Interviewer: The target is pancreas/duodenum homeobox protein 1, with this sequence: MQAPDTNTFAALFERETLDRIFPADRADRFFEALLGDPEEGAYDIRLRYNSFQNGQLLFDLELHQRPKKCLACNLTYGLPTVFARHPIINVQEVVDQIGRLLEGRGHCKGWTLGATQERSRKLHIVPLIIDWEA

The starting nanobody, numbered sequentially like the target, is: QVQLQESGGGLVQAGGSLRLSCAAAGRTDSIDYMGWFRQAPGKEREFVGTMFWISGITYYADSVKGRFIISRDNAKNTVYLQMNSLKPEDTAVYYCAAAEFIPGSGDIERYWGQGTQVTVSS

Here is the predicted structure of the unmutated complex.
């Protein structure tokens, strides 16, 4: 069974599909649980497809700064450990859904969250790395 | 099944410091984060700061950043709130809070202490 190339995956992981896998309200629920008020949260969280390379599916959990908030002030470099276990972020569910979309094209061998990457003052990325076997 | 006991509140002059402690007992190996909320008279309870237990990272309300520091003693399951440069608007009952992720669900169980009064005089 041949693994799809990056272009084939891009066609499967359209914005609407990824928004169903990771709904925008998860950030509000995360901050409600953490802070008691979702309006105090500093960022939104969105799932985006990055690439397929070296036997790995790469996605990004994008942290988008909210108006009048400071994303960089929130120590996002510690978030991979927090997100990996968090029942509201629920990375395992995200990976399971991705696997179902790709059923018949291989299977997931495991996943990890990579180190936070600062793309700009208003955008930080937590990489989602899925080990994939065709 | 987590019990929280705060201590360290009191009366202090503006510009002064206090250190609050919160000791956790019971099923403490299930705590995912601990932190602090406060409630001033006639106001809603508001977030102050929290520490994610596994990573040690902290998250603070904008109103206290740079003045309040959360730290911990892992061996004693205790979280501290060092409050510096105190202002009269910091006057409130301070509540310790702990949270546990509920396995297999999207739910979080939160536990509250009884609160400790902090009064900052001008």
């Amino acid at each position: 069974m041949q693994a799809p190339d990056t272009n084939t995956f891009a066609a499967l992981f359209e914005r609407e599909t990824l928004d169903r896998i990771f709904p925008a309200d998860r950030a509000d629920r995360f901050f409600e649980a953490l802070l008691g008020d979702p309006e105090e949260g500093a960022y939104d969280i969105r799932l985006r497809y990055n690439s397929f390379q070296n036997g790995q599916l790469l996605f990004d959990l994008e942290l988008h700064q909210r108006p009048k908030k400071c994303l960089a002030c929130n120590l996002t470099y510690g978030l991979p450990t927090v997100f990996a276990r968090h029942p509201i972020i629920n990375v395992q569910e995200v990976v399971d859904q991705i696997g179902r979309l790709l059923e018949g094209r291989g299977h997931c061998k495991g996943w990890t969250l990579g180190a936070t990457q600062e793309r700009s003052r208003k955008l930080h990325i937590v990489p989602l790395i899925i080990d994939w076997e065709a | 099944q987590v019990q929280l006991q705060e201590s360290g509140g009191g009366l202090v002059q503006a510009g002064g410091s206090l250190r609050l402690s919160c000791a956790a007992a019971g099923r403490t190996d299930s705590i995912d984060y601990m932190g602090w909320f406060r409630q001033a008279p006639g106001k809603e309870r508001e977030f102050v700061g929290t520490m994610f237990w596994i990573s040690g990272i902290t998250y603070y309300a904008d109103s206290v950043k740079g003045r309040f520091i959360i730290s911990r003693d892992n061996a004693k399951n205790t979280v501290y709130l060092q409050m510096n440069s105190l202002k009269p608007e910091d006057t409130a009952v301070y509540y310790c809070a702990a949270a546990e992720f509920i396995p297999g669900s999207g739910d979080i169980e939160r536990y509250w202490g009884q609160g400790t009064q902090v009064t900052v005089s001008s």

Designer: All structures and binding effects discussed here are computed predictions, not experimental measurements.

Interviewer: What does G to Y at position 106, in the binder's CDR3, do?

Designer: It leaves predicted binding about the same. The glycine only grazes target R29, P87 and I88, while the tyrosine packs against target N90 and hydrogen-bonds to E93. Those contacts bring no clear advantage, so the starting design remains our reference.

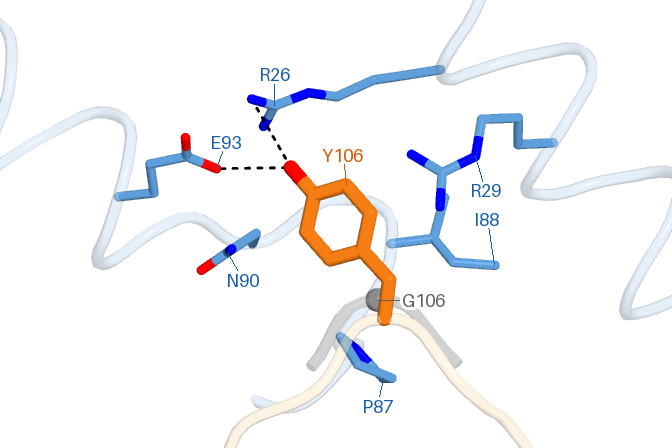
G to Y at position 106 near target N90 and E93, with the old side chain gray, the new one orange and target residues blue. Throughout, dashed lines are the polar contacts of just the one model drawn; the description keeps to bonds found in a majority of the models.

Interviewer: And Y to F at position 33, in CDR1?

Designer: That is predicted to impair binding. The tyrosine rests against target L34 and hydrogen-bonds to the backbone of A33. Phenylalanine lacks the hydroxyl for that bond, which may explain the loss, though the variant cannot be placed reliably.

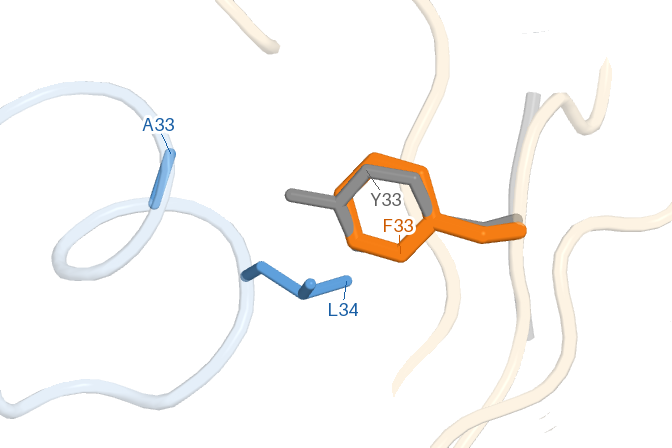
Y to F at position 33, with target A33 and L34.

Interviewer: What about I to H at position 57, Y to D at position 59 and I to L at position 102 together?

Designer: They come out far behind in the prediction. In CDR2, I57 covers target G78, L79 and V82, and Y59 covers target F31, L34, L35 and N74. Binder I102, in CDR3, has no lasting contact. Polar replacements probably suit this largely hydrophobic surface poorly, but the new pose is uncertain and no single mutation can be blamed.

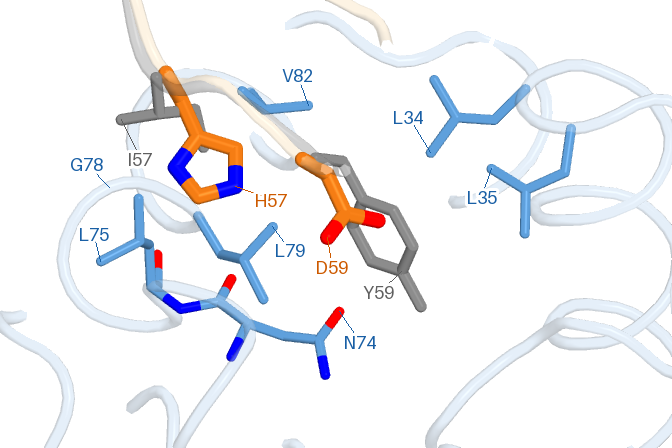
Y to D at position 59 and I to H at position 57, overlaid on the earlier pose near target L34, L35 and V82.

Interviewer: How does I to V at position 57 fare alone?

Designer: The calculation shows little difference. The shorter side chain keeps target G78 but gives up L79 and V82, and binder D62 now lies near the like-charged target E40. Isoleucine's extra reach seems dispensable, but the reference is unchanged.

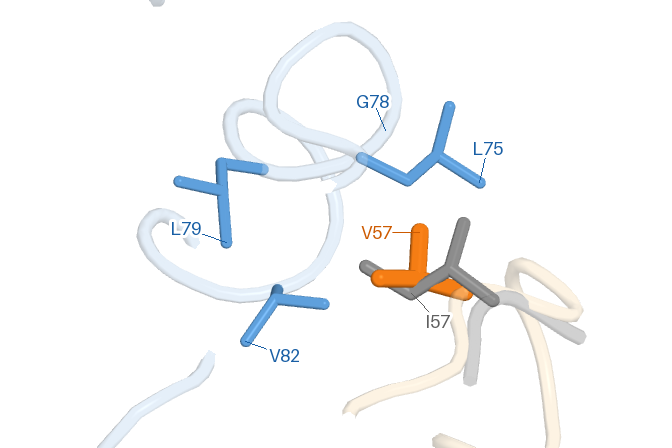
I to V at position 57, with target G78, L79 and V82.

Interviewer: What happens with S to P at position 55, also in CDR2?

Designer: It is a predicted gain and becomes the reference. Serine lies against target T81, and proline keeps that contact while adding G78. Its nonpolar ring may fit this surface better, and may also steady the loop.

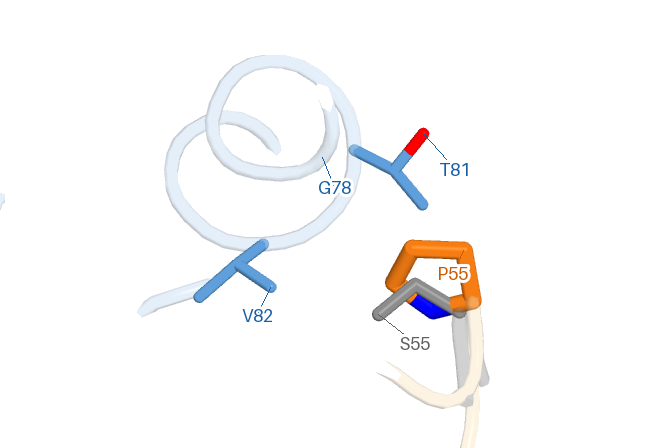
S to P at position 55, with target G78, T81 and V82.

Interviewer: And D to S at position 107, in CDR3?

Designer: The calculation favors it, so it joins P55 in the reference. Aspartate skims target P87 and I88, and serine skims only P87. These contacts do not explain the gain, although removing a charge beside nonpolar residues could help.

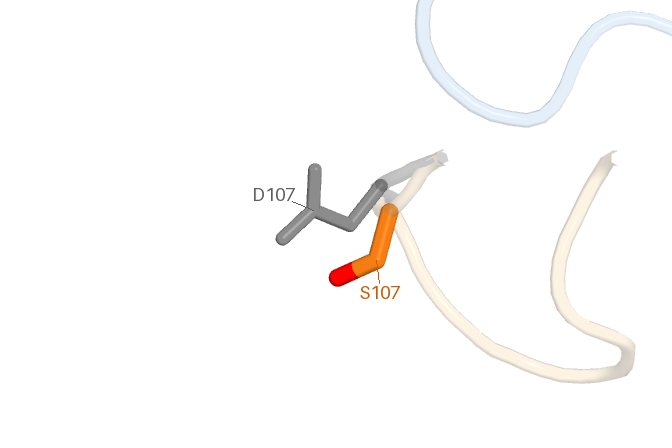
D to S at position 107, with no target residue close enough to be drawn.

Interviewer: What does P to A at position 55 do?

Designer: It comes out behind in the prediction. Proline's packing against target G78 and T81 gives way to faint contact with G78 and V82. Alanine probably fills the space less well, and the reference keeps proline.

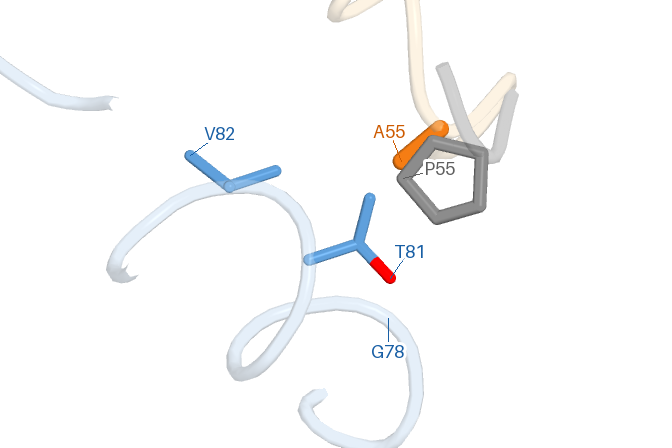
P to A at position 55, with target G78, T81 and V82.

Interviewer: Suppose W to L at position 53, P to A at position 55 and I to V at position 57 come together in CDR2.

Designer: That is predicted to improve binding greatly, and all three enter the reference. Position 53 has no steady target contact before or after. Binder A55 only brushes target T81 and R85, and V57 keeps target V82 while losing G78.

The whole pose shifts, however. Binder Y33 now packs against target A33 and hydrogen-bonds to H86 instead of the A33 backbone, and binder F52 gains target R85. Binder D32 loses its salt bridge to R85, and binder T50 leaves target L34. Earlier, alanine alone is disfavored and valine alone is neutral, so the gain may come from L53 or from the combination.

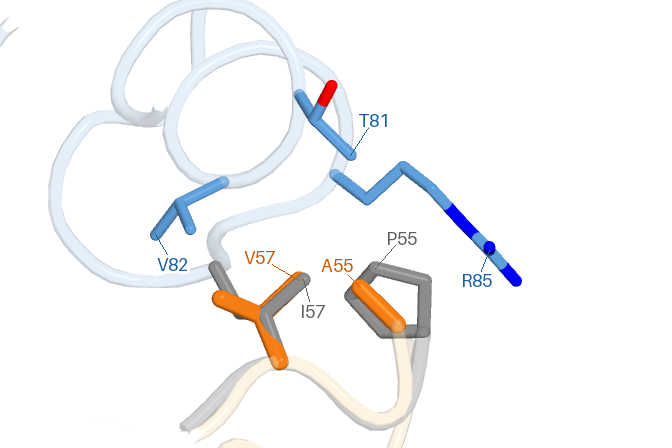
I to V at position 57 and P to A at position 55 near target T81, V82 and R85, with the old binder overlaid on the new pose.

Interviewer: What about A to S at position 55, restoring the starting residue?

Designer: It gives a large predicted loss. Serine lightly touches target T81 and V82, where alanine brushes T81 and R85. The pose moves, taking binder F52 off target H86 and P87 and costing binder Y33 its packing on target A33. Serine trails proline too, so a polar hydroxyl may be unwelcome here.

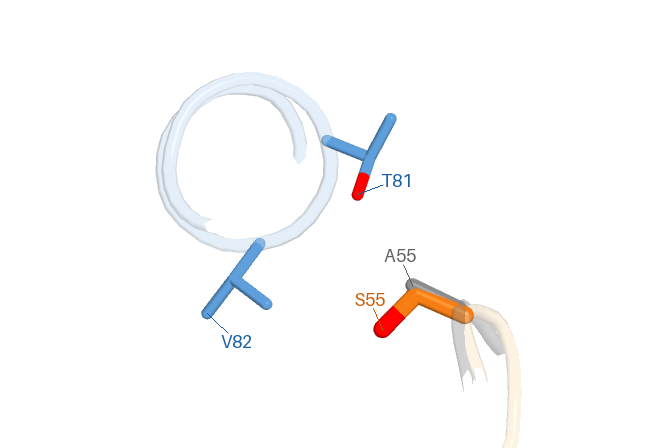
A to S at position 55 near target T81 and V82, with the old binder overlaid on the new pose.

Interviewer: And V to I at position 57, Y to K at position 59 and R to N at position 110?

Designer: The calculation strongly disfavors that set and yields no dependable pose. In the reference, V57 meets target V82, Y59 meets target L34, and R110 in CDR3 hydrogen-bonds to the target backbone at E32 and A33. Lysine would put a charge beside a leucine, and asparagine may be too short for those bonds, but the effects cannot be separated.

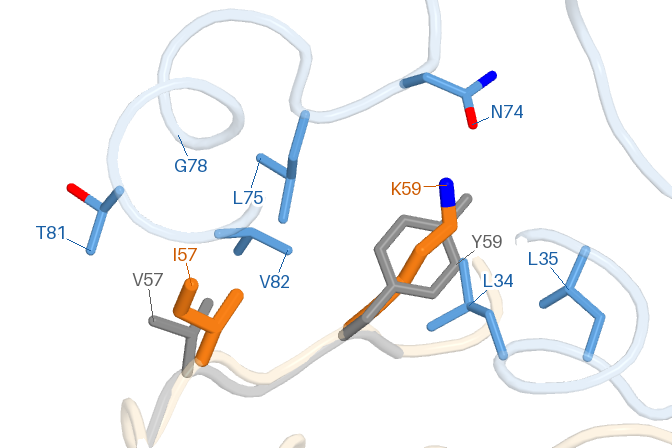
Y to K at position 59 and V to I at position 57, overlaid on the earlier pose near target L34, L35 and V82.

Interviewer: How does Y to M at position 33 compare?

Designer: It falls far behind in the prediction. Methionine retains target L34 but loses the packing on A33 and the hydrogen bond to H86. As the pose shifts, binder F52 leaves target R85, H86 and P87 for L34. Together with the phenylalanine result, this suggests that hydrophobic bulk is insufficient without tyrosine's hydroxyl.

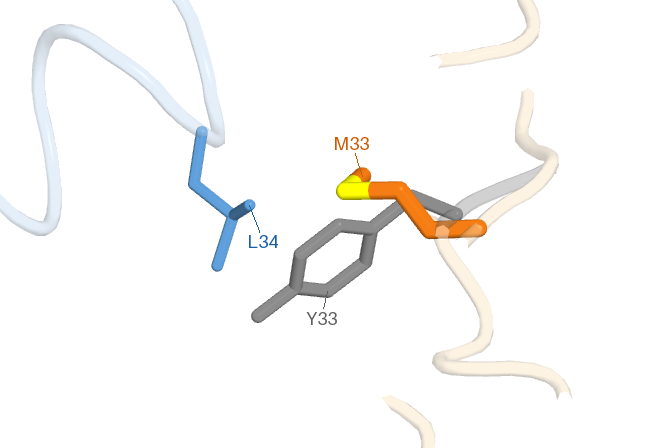
Y to M at position 33 near target L34, with the old binder overlaid on the new pose.

Interviewer: What does I to V at position 108, in CDR3, change?

Designer: The prediction is essentially level, and the reference keeps isoleucine. Both residues pack against target E32 and A33, and valine also meets R29. Either branched hydrophobic side chain seems adequate against this helix.

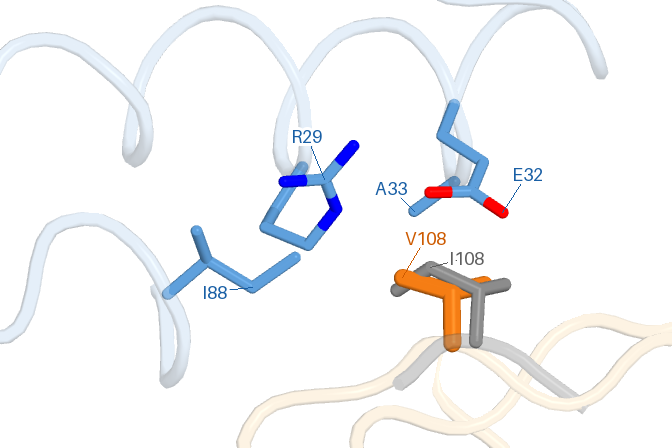
I to V at position 108, with target R29, E32 and A33.

Interviewer: And A to Y at position 99, in the same loop?

Designer: That is predicted to impair binding severely. Alanine sits against target A33, whereas tyrosine hardly contacts it. The binder shifts, Y33 loses its hold on target A33 and H86, and F52 leaves target R85. The ring is probably too large for the space.

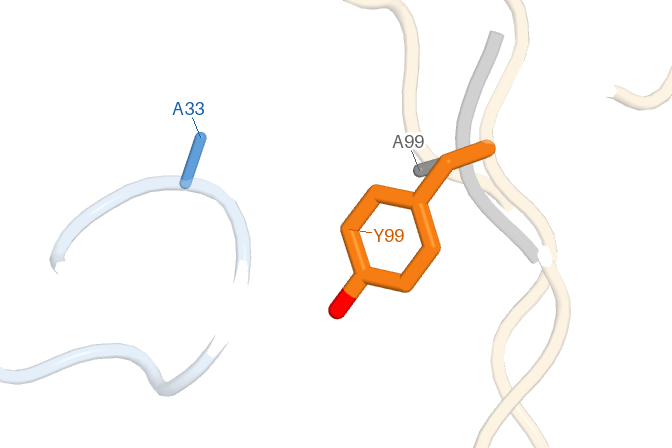
A to Y at position 99 near target A33, with the old binder overlaid on the new pose.

Interviewer: What about V to W at position 57, A to L at position 99 and I to R at position 108?

Designer: Together they produce a large predicted loss. Binder W57 adds target L34 to its V82 contact, L99 still meets target A33, and R108 trades packing on target E32 and A33 for a salt bridge with E32. The contacts look reasonable and do not explain the result. Crowding by the larger side chains is one possibility.

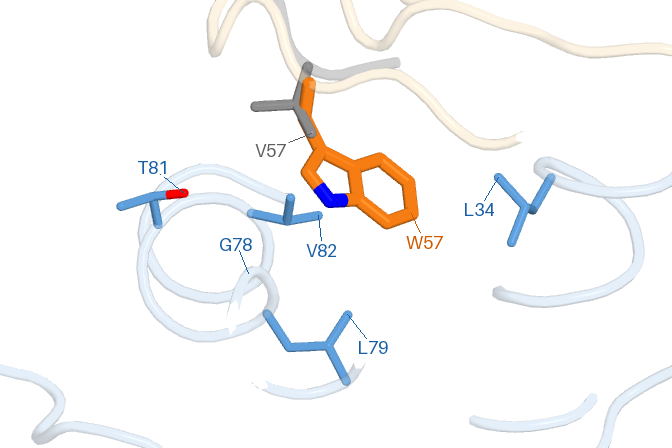
V to W at position 57, with target L34, L79 and V82.

Interviewer: How about I to V at position 54, A to G at position 55 and I to T at position 108?

Designer: This variant is heavily disfavored by the calculation. Binder I54 packs against target R85 and makes a backbone hydrogen bond with it, while valine only grazes T81 and R85. Binder G55 has no stable contact, and T108 scarcely reaches target A33. The pose shifts, restoring the salt bridge from binder D32 to target R85 but breaking the bond from binder Y33 to target H86. The smaller side chains may jointly remove too much packing.

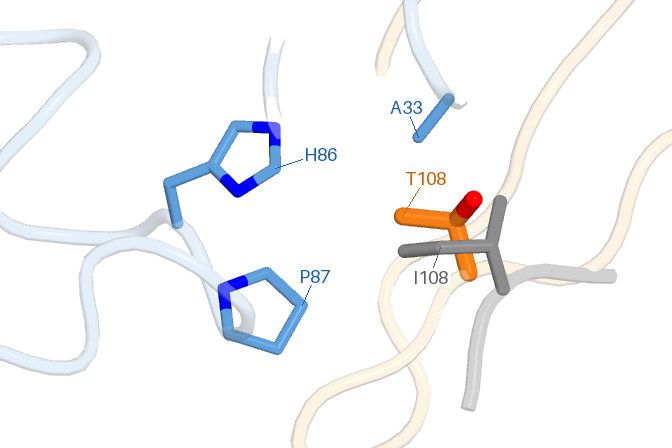
I to T at position 108 near target A33, H86 and P87, with the old binder overlaid on the new pose.

Interviewer: And G to R at position 106?

Designer: Predicted binding hardly moves, so glycine stays. It only brushes target R29, whereas arginine forms a salt bridge with target D25 but also approaches the positive R26. The attraction and repulsion may cancel.

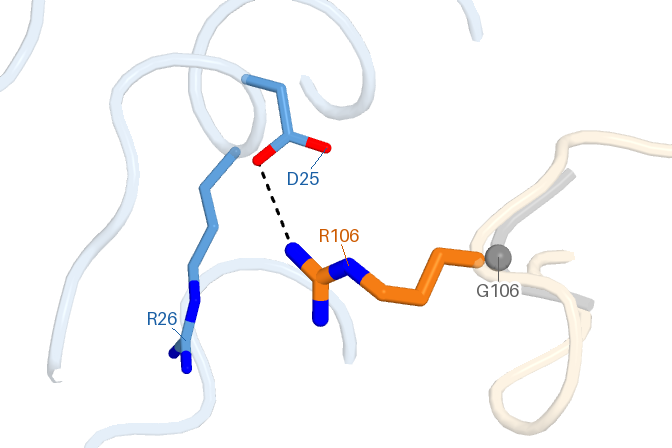
G to R at position 106, with target D25 and R26.

Interviewer: Which design is best overall?

Designer: It carries W to L at position 53, S to A at position 55, I to V at position 57 and D to S at position 107. It comes out far ahead of the start in the prediction, with a confidently modelled interface. Its sequence is: QVQLQESGGGLVQAGGSLRLSCAAAGRTDSIDYMGWFRQAPGKEREFVGTMFLIAGVTYYADSVKGRFIISRDNAKNTVYLQMNSLKPEDTAVYYCAAAEFIPGSGSIERYWGQGTQVTVSS

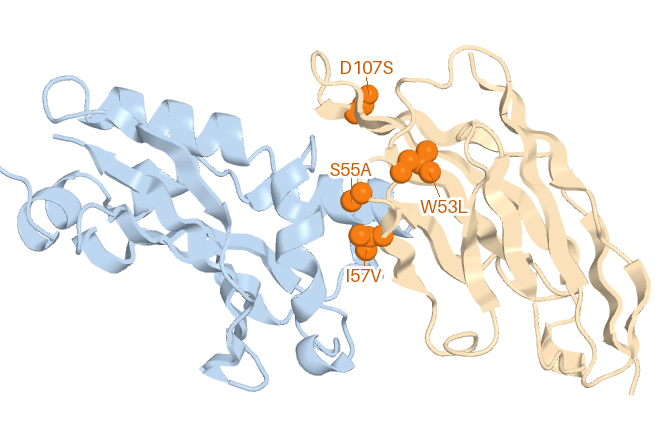
The final complex, with the target pale blue, the binder pale orange and side chains that differ from the start as orange spheres.

Interviewer: What does this target want from a binder?

Designer: The predictions favor closely fitted hydrophobic packing supported by hydrogen bonds. Binder position 33 prefers tyrosine, which packs against target A33 and L34 and bonds to H86. Among the binder's other aromatics, framework F37 and F47 cover target L35, Y59 covers target L34, F52 spans target V82 and R85 through P87, and F101 meets target P87 and I88.

Along the target helix at E32 and A33, the favored binder has a small alanine at 99, isoleucine or valine at 108, and R110 reaching the backbone. In CDR2, it has I54 against target R85, with L53, A55 and V57 favored as a set.

The predictions argue against replacing binder Y33, adding bulk at 99 or putting serine at 55. Charge at 59 is also suspect, though it appears only alongside other mutations. Extra contacts from position 106 bring no predicted benefit, and a new salt bridge does not reliably make up for lost packing.